# Substitutions in a nanobody against a DUF1877 domain-containing protein

The target was a DUF1877 domain-containing protein from Actinomycetes.

Target sequence: MGMTWDGWALTGAEASAVRADPESIWERLNADRTSPSAVDLDKAWHGIHWLLTGDPWTTEGPLASVIFGGEELDGNFGYGPPRLLDPSGVAAIAAALADVDPTTLRARFDPAAMASAEVYPDIWDDADSFAGYLAPNFVAVKEFYRAAAERGQWVLQLLH

Starting nanobody, numbered sequentially rather than by an antibody scheme: QVQLQESGGGLVQAGGSLRLSCAASGSTSGIIAMGWYRQAPGKQRELVAVIFGELTNYADSVKGRFTISRDNAKNTVYLQMDSLRPEDTAVYYCNAGDSENPDDEYWGQGTQVTVSS

The two are predicted to dock like this:
């Protein structure tokens, strides 16, 4: 059982359609997600969340909202409800991430602390888990939010 | 390896309650997610509830009626089912996810819940 996080940048019309019919998210999960309007963090979401916030489960603030932001929608996709961020929330996340780069996150990377906080998955003692895994995924999600904010888009988040 | 054992199923009248339990045994140190799925005859298996760290998620059809909880010391997950309806009739399966082996998943044998009108 893998627990993976996906994000989609949506137009206002697409966001309205998802809110009206959350089951349509299955079509997005089955579609090709290589579009610039999508990001797949795989299992990196929890490590990224820890590095941004210092807490495994906090939902407080724009840095927590990178992974756990927005309004919960109806829907049943696995490990949490779908979440929908409006453009102001997306802009707040992009602004908060502007001051964060992989070097500052490296300073917070602490495998013993992450294992003790039960940060999923239990791989953080692997020498390459930051540079080879967390850092590239963080760069991807940072660019995803920057681009979505620039276009005034909504973001759909799903942990499945 | 992890073994899951469900208990607490049975026959109950509509409007009644049941509490399901699922105990994990074996190599349980990496279990981070536990939950319940159900399958009615002729239907696909569907998620009922899951608990993953501090996150919980419920099927829309059971929100407000069912409550999932976990006792980490016993590696046991519970499903409190209140205000039961005939459409809740199904085999309920326990499921668990492993942080140390994230591609592994574990399933119980299932327990029957039957809700009479």
């Amino acid at each position: 059982m893998g627990m993976t996080w996906d994000g989609w940048a949506l137009t206002g019309a697409e966001a309205s359609a998802v809110r009206a019919d959350p089951e349509s998210i299955w079509e997005r999960l089955n579609a090709d997600r290589t579009s610039p309007s999508a990001v797949d963090l795989d299992k990196a979401w929890h490590g990224i969340h820890w590095l941004l916030t210092g807490d495994p489960w906090t939902t407080e603030g724009p840095l927590a909202s990178v992974i756990f932001g927005g309004e919960e929608l109806d829907g049943n996709f696995g490990y949490g409800p779908p979440r929908l961020l409006d453009p102001s929330g997306v802009a707040a996340i992009a602004a908060a991430l502007a001051d964060v780069d992989p070097t500052t996150l490296r300073a917070r990377f602490d495998p013993a602390a992450m294992a003790s906080a039960e940060v999923y998955p239990d791989i953080w003692d692997d020498a390459d888990s930051f540079a080879g895994y967390l850092a590239p995924n963080f760069v991807a999600v940072k660019e995803f939010y920057r681009a979505a904010a620039e276009r005034g888009q909504w973001v759909l988040q799903l942990l499945h | 390896q992890v073994q899951l054992q469900e208990s607490g199923g049975g026959l109950v009248q509509a409007g009644g309650s049941l509490r399901l339990s699922c105990a994990a045994s074996g190599s349980t140190s990496g279990i981070i997610a536990m939950g319940w799925y159900r399958q009615a005859p002729g239907k696909q298996r569907e998620l009922v509830a899951v608990i993953f760290g501090e996150l919980t998620n419920y099927a829309d059809s059971v929100k407000g009626r069912f409550t999932i909880s976990r006792d980490n010391a016993k590696n046991t997950v519970y499903l409190q089912m209140d205000s039961l309806r005939p459409e809740d009739t199904a085999v309920y399966y326990c499921n668990a996810g492993d942080s140390e082996n994230p591609d592994d998943e574990y399933w119980g044998q299932g327990t029957q819940v039957t809700v009479s009108s």

Nothing was measured in the lab, so every structure and effect described here is a computational prediction.

## G53I and A96G

Predicted binding was far weaker with G53I and A96G than for the starting design. The binder's Gly53, in CDR2, had only grazed target Trp57, and its Ala96, in CDR3, had no consistent contact. The mutant could not be placed reliably on the target. Isoleucine may have strained the CDR2 turn, or glycine may have loosened the base of CDR3.

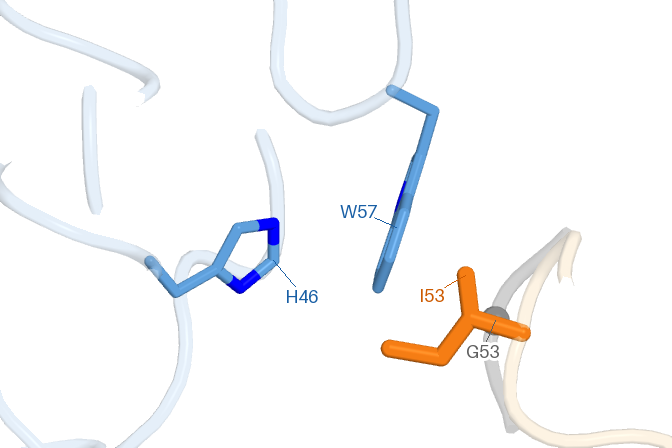
G53I near target His46 and Trp57, with the old side chain in gray, the new one in orange and target residues in blue. Dashes in these pictures mark polar contacts in a single prediction; only those that persist from model to model count as bonds in the text.

## E54P

E54P left predicted binding essentially unchanged, so it was not kept. Proline lay against target Trp57 as the CDR2 glutamate had, while the binder's Asp60 stopped touching target Asp74. Position 54 apparently did not need a negative charge and could tolerate a more rigid backbone.

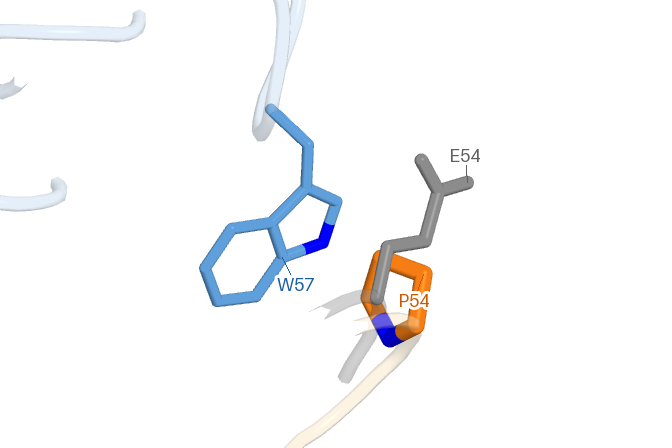
E54P beside target Trp57.

## I32V and E54K

Together, I32V and E54K reduced predicted binding. The binder's Ile32, in CDR1, had rested on target Tyr120 and its Glu54 on target Trp57, but the mutant gave no dependable pose to compare. Valine is only a small trim, which made the charge reversal a plausible but unproven cause.

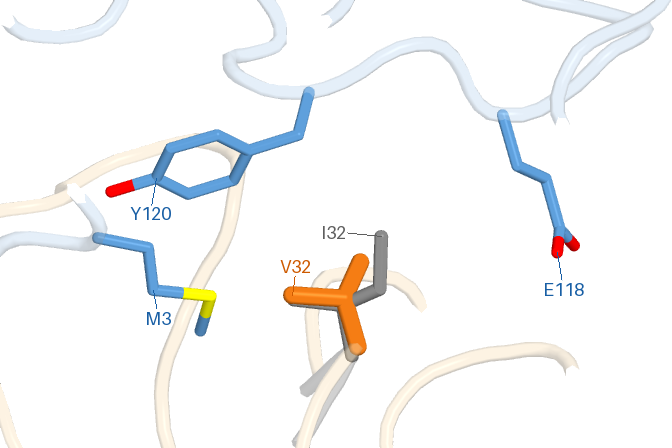
I32V with target Met3, Glu118 and Tyr120.

## I32A and E54P

With I32A and E54P, predicted binding stayed about the same, and the starting design remained the best so far. Alanine still reached target Tyr120, and proline still met target Trp57. The binder's Leu47 lost its backbone hydrogen bond to target Asn76 and its contact with Gly78, and binder Phe52 parted from target Leu159. Neither those contacts nor the bulk of isoleucine seemed essential.

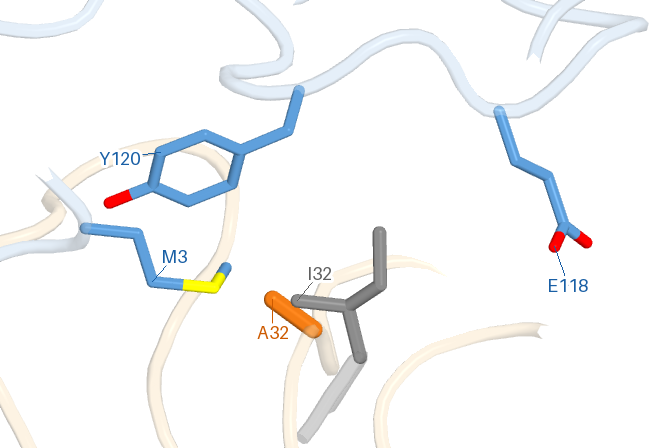
I32A with target Met3, Glu118 and Tyr120.

## G53D and P102I

The mutant carrying G53D and P102I had much weaker predicted binding. In CDR3, Pro102 had nestled against target Lys43, Tyr120 and Pro121, with a backbone hydrogen bond to target Gly2, whereas binder Gly53 only skimmed target Trp57. No trustworthy pose remained. Losing the proline ring may have reshaped CDR3, although replacing the glycine could also have been responsible.

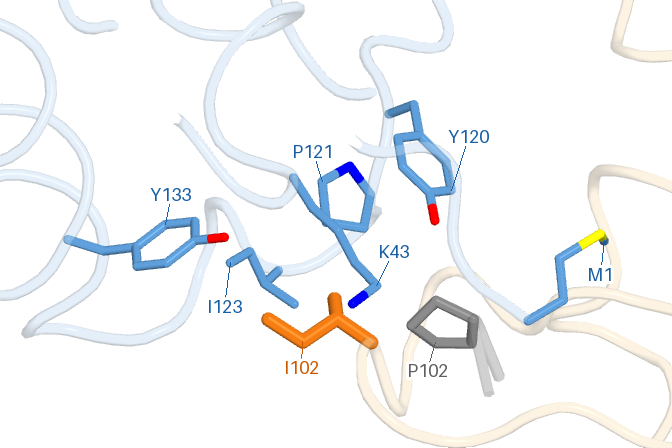
P102I among target Met1, Lys43, Tyr120, Pro121, Ile123 and Tyr133.

## I32N and E105R

I32N with E105R sharply reduced predicted binding. The binder's Ile32 had touched target Tyr120 and its CDR3 Glu105 had touched target Met1, but where the replacements sat was uncertain. A polar amide may have suited the tyrosine ring less well than a nonpolar group, or the charge reversal may have disturbed CDR3.

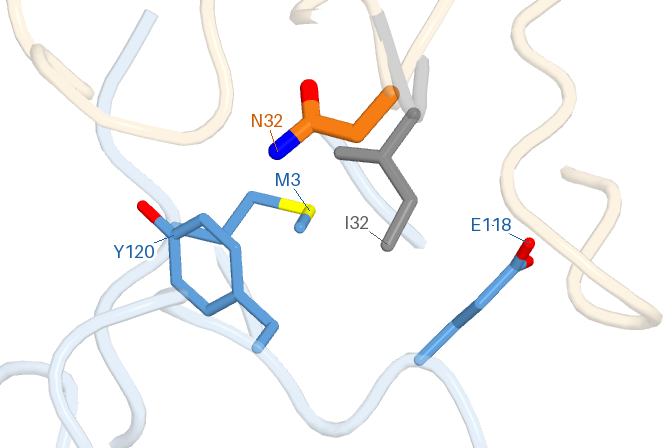
I32N with target Met3, Glu118 and Tyr120.

## E54K and G97Q

Predicted binding was weaker after E54K and G97Q. Lysine kept the contact with target Trp57. In CDR3, where glycine had hardly reached target Met3, glutamine lay against it and hydrogen-bonded to target Tyr79, while binder Glu105 lost target Met1. These contacts did not readily explain the decline. Both mutants containing E54K had now fared worse, casting suspicion on the lysine without isolating it.

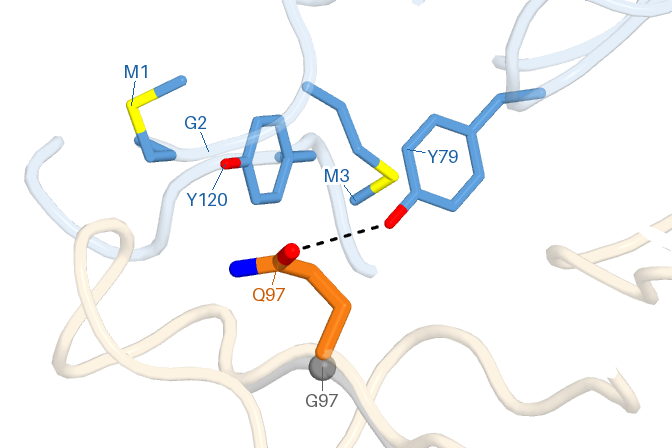
G97Q with target Met1, Gly2, Met3, Tyr79 and Tyr120.

## V50P

On its own, V50P reduced predicted binding. Both valine and proline contacted target Tyr79 from the start of CDR2, so the contacts offered no explanation. This position normally lies in a β-strand, which proline may have distorted because it lacks a backbone NH.

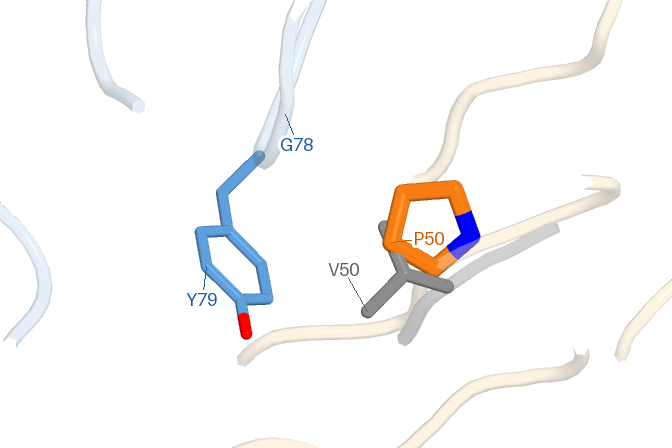
V50P beside target Gly78 and Tyr79.

## A33L

The single substitution A33L made predicted binding far weaker. The CDR1 alanine had sat against target Met3, and with leucine the nanobody found no convincing position. The likeliest reading was steric: a space that fitted a methyl group could not take a larger side chain, even a hydrophobic one.

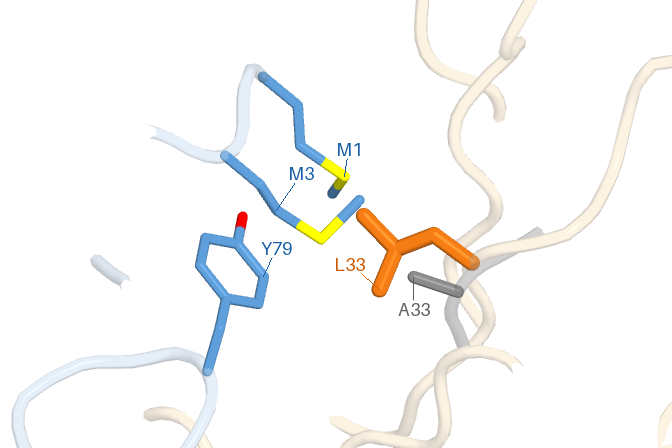
A33L with target Met1, Met3 and Tyr79.

## E54R and N57G

Combining E54R and N57G greatly reduced predicted binding. In CDR2, Glu54 had leaned on target Trp57, while Asn57 had hydrogen-bonded to the backbone of target Gly78 and lain along Gly80 and Pro81. The mutant's pose was unreliable. Glycine has no side chain to grip that loop, but another positive residue at position 54 may also have contributed.

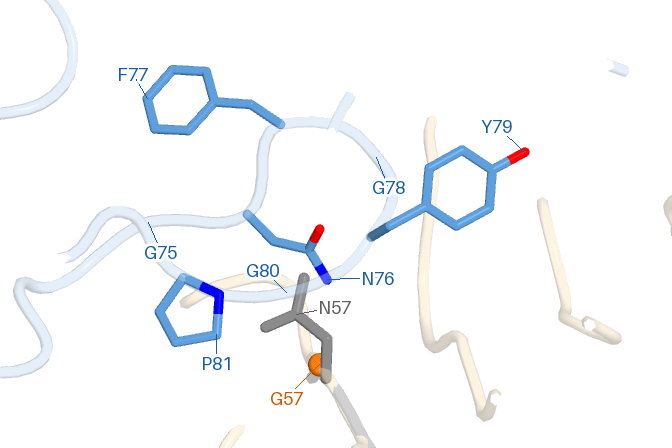
N57G beside the target loop from Gly75 to Pro81.

## N57W and E105L

Predicted binding was much weaker for N57W with E105L. The substitutions removed the amide that had bonded to target Gly78 and the glutamate next to target Met1, and no clear pose emerged. Tryptophan may have been too large to sit so close to the target backbone, though its effect could not be separated from the leucine's.

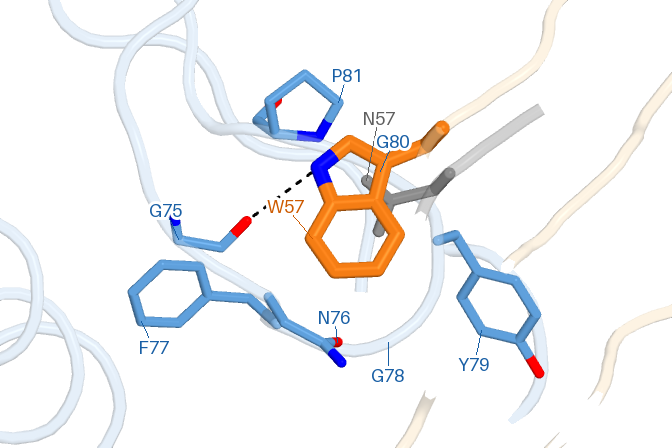
N57W beside the target loop from Gly75 to Pro81.

## S99P

S99P weakened predicted binding. The CDR3 serine had hydrogen-bonded to the backbone of target Asp122 through both its own backbone and its side chain. With proline the pose shifted, and the residue instead met target Gly2, Met3 and Tyr79, with a backbone hydrogen bond to Gly2.

The binder's Glu100 gained a salt bridge to target Lys43 and a hydrogen bond to Tyr120, but its Ala33 lost target Met3 and its Leu47 lost interactions with target Asn76 and Gly78. The new arrangement apparently did not make up for the old one.

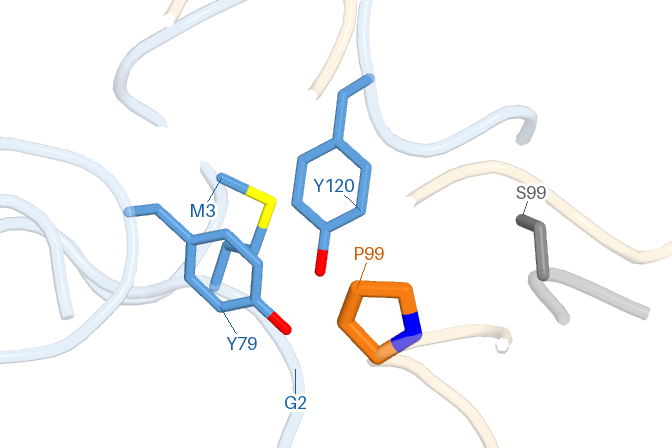
S99P with target Gly2, Met3, Tyr79 and Tyr120, the old binder laid onto the new pose.

## I32A and E100K

Predicted binding improved with I32A and E100K, and this mutant became the best design so far. Alanine preserved the contact with target Tyr120. In CDR3, Glu100 had held a negative charge close to target Asp122, and lysine kept that contact with a complementary charge.

Elsewhere, binder Phe52 traded target Leu159 for His46, binder Leu47 lost its hydrogen bond to target Asn76, and binder Asp60 no longer sat near the like charge of target Asp74. Since I32A had been neutral alongside E54P, relief of repulsion at position 100 was the likelier explanation, although E100K was never tried alone.

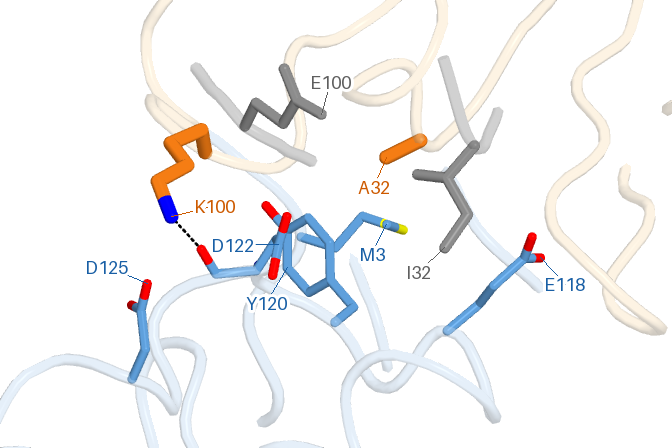
I32A and E100K with target Met3, Glu118, Tyr120, Asp122 and Asp125.

## G97L

Added to I32A and E100K, G97L made predicted binding stronger and was carried forward with them. Glycine had made no lasting contact in that design, whereas leucine reached target Gly2, Met3 and Tyr79. It probably filled a hydrophobic gap, outweighing the lost backbone hydrogen bond between binder Pro102 and target Gly2. Glutamine had reached the same area earlier, but it was polar and came with E54K, so the comparison was imperfect.

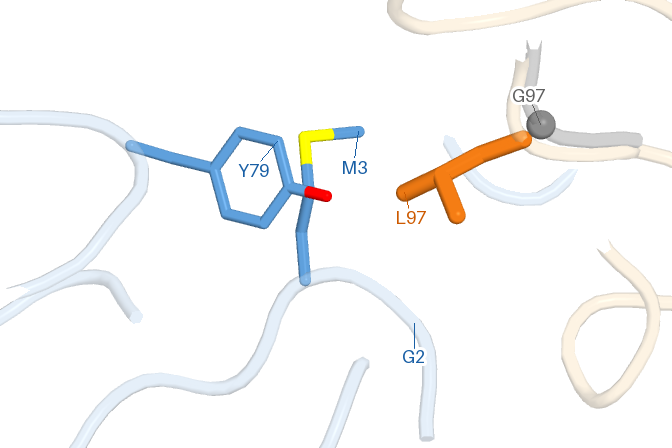
G97L with target Gly2, Met3 and Tyr79.

## N57D and Y58D

Relative to the best design so far, N57D and Y58D reduced predicted binding and were dropped. In that design, binder Asn57 had hydrogen-bonded to target Asn76 and the Gly78 backbone. Aspartate kept the former bond and moved the latter to Gly80. Binder Asp58 formed a backbone hydrogen bond to target Asn76, which tyrosine had only brushed.

The binder's Leu97 swapped target Tyr79 for Tyr120 and its Pro102 regained target Gly2, while its Leu47 lost target Asn76 and its Ser99 lost the side-chain bond to target Asp122. Those losses, or the cost of partly burying adjacent negative charges, may have explained the result.

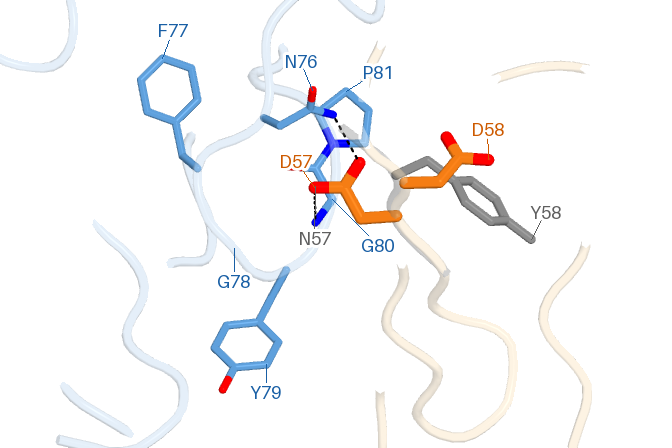
N57D and Y58D along the target loop from Asn76 to Pro81.

## K100R

Predicted binding was about the same with K100R, so lysine stayed. Lysine already formed a salt bridge with target Asp122 in the best design so far. Arginine kept it, added one to target Asp125 and bonded to the Asp122 backbone. Binder Pro102 regained its bond to target Gly2, but binder Ser99 lost its side-chain bond to Asp122 and binder Leu47 left target Asn76. Positive charge seemed to matter more than which residue supplied it.

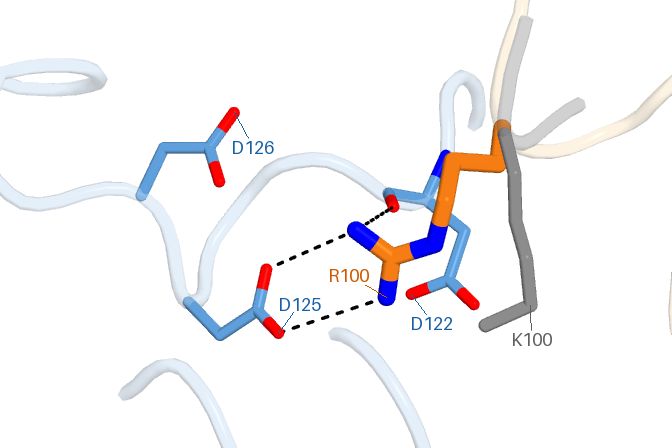
K100R with target Asp122, Asp125 and Asp126.

## The final design: I32A, G97L and E100K

The best design overall carried I32A, G97L and E100K. Its predicted binding was far stronger than the starting nanobody's, and its interface was modelled with confidence.

Final sequence: QVQLQESGGGLVQAGGSLRLSCAASGSTSGIAAMGWYRQAPGKQRELVAVIFGELTNYADSVKGRFTISRDNAKNTVYLQMDSLRPEDTAVYYCNALDSKNPDDEYWGQGTQVTVSS

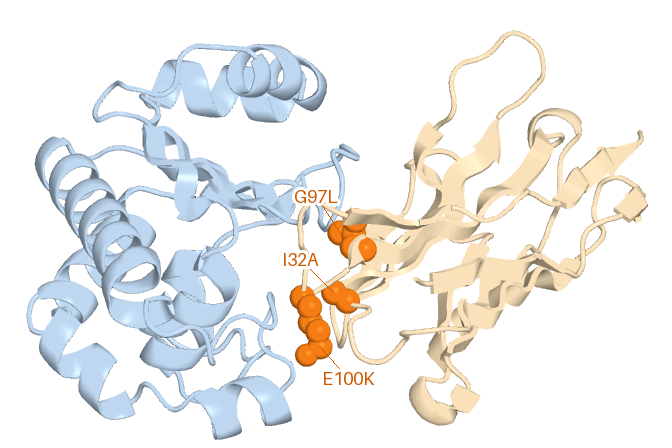
The whole final complex, with the target in pale blue, the binder in pale orange and the side chains changed by I32A, G97L and E100K as orange spheres.

## What the predictions favored

In CDR3, the predictions favored a hydrophobic leucine at position 97 against target Met3 and Tyr79, and lysine or arginine at 100 facing target Asp122. Around these, the best design retained Ser99 bonded to the target backbone, with Pro102 and Asp103 at target Lys43. In CDR1, alanine sufficed at 32 against target Tyr120 and was much preferred to leucine at 33. CDR2 kept Val50 on target Tyr79, the aromatic Phe52 among target Met3, His46, Trp57 and Tyr120, and the neutral amide of Asn57 on the loop around target Gly78.

The clearest things to avoid in the binder were extra bulk at 33 and proline at 50 or 99. Positive charge at 54, asparagine at 32, and replacement of Gly53, Asn57, Pro102 or Glu105 also accompanied weaker predicted binding, but only in paired substitutions, so those warnings were less certain.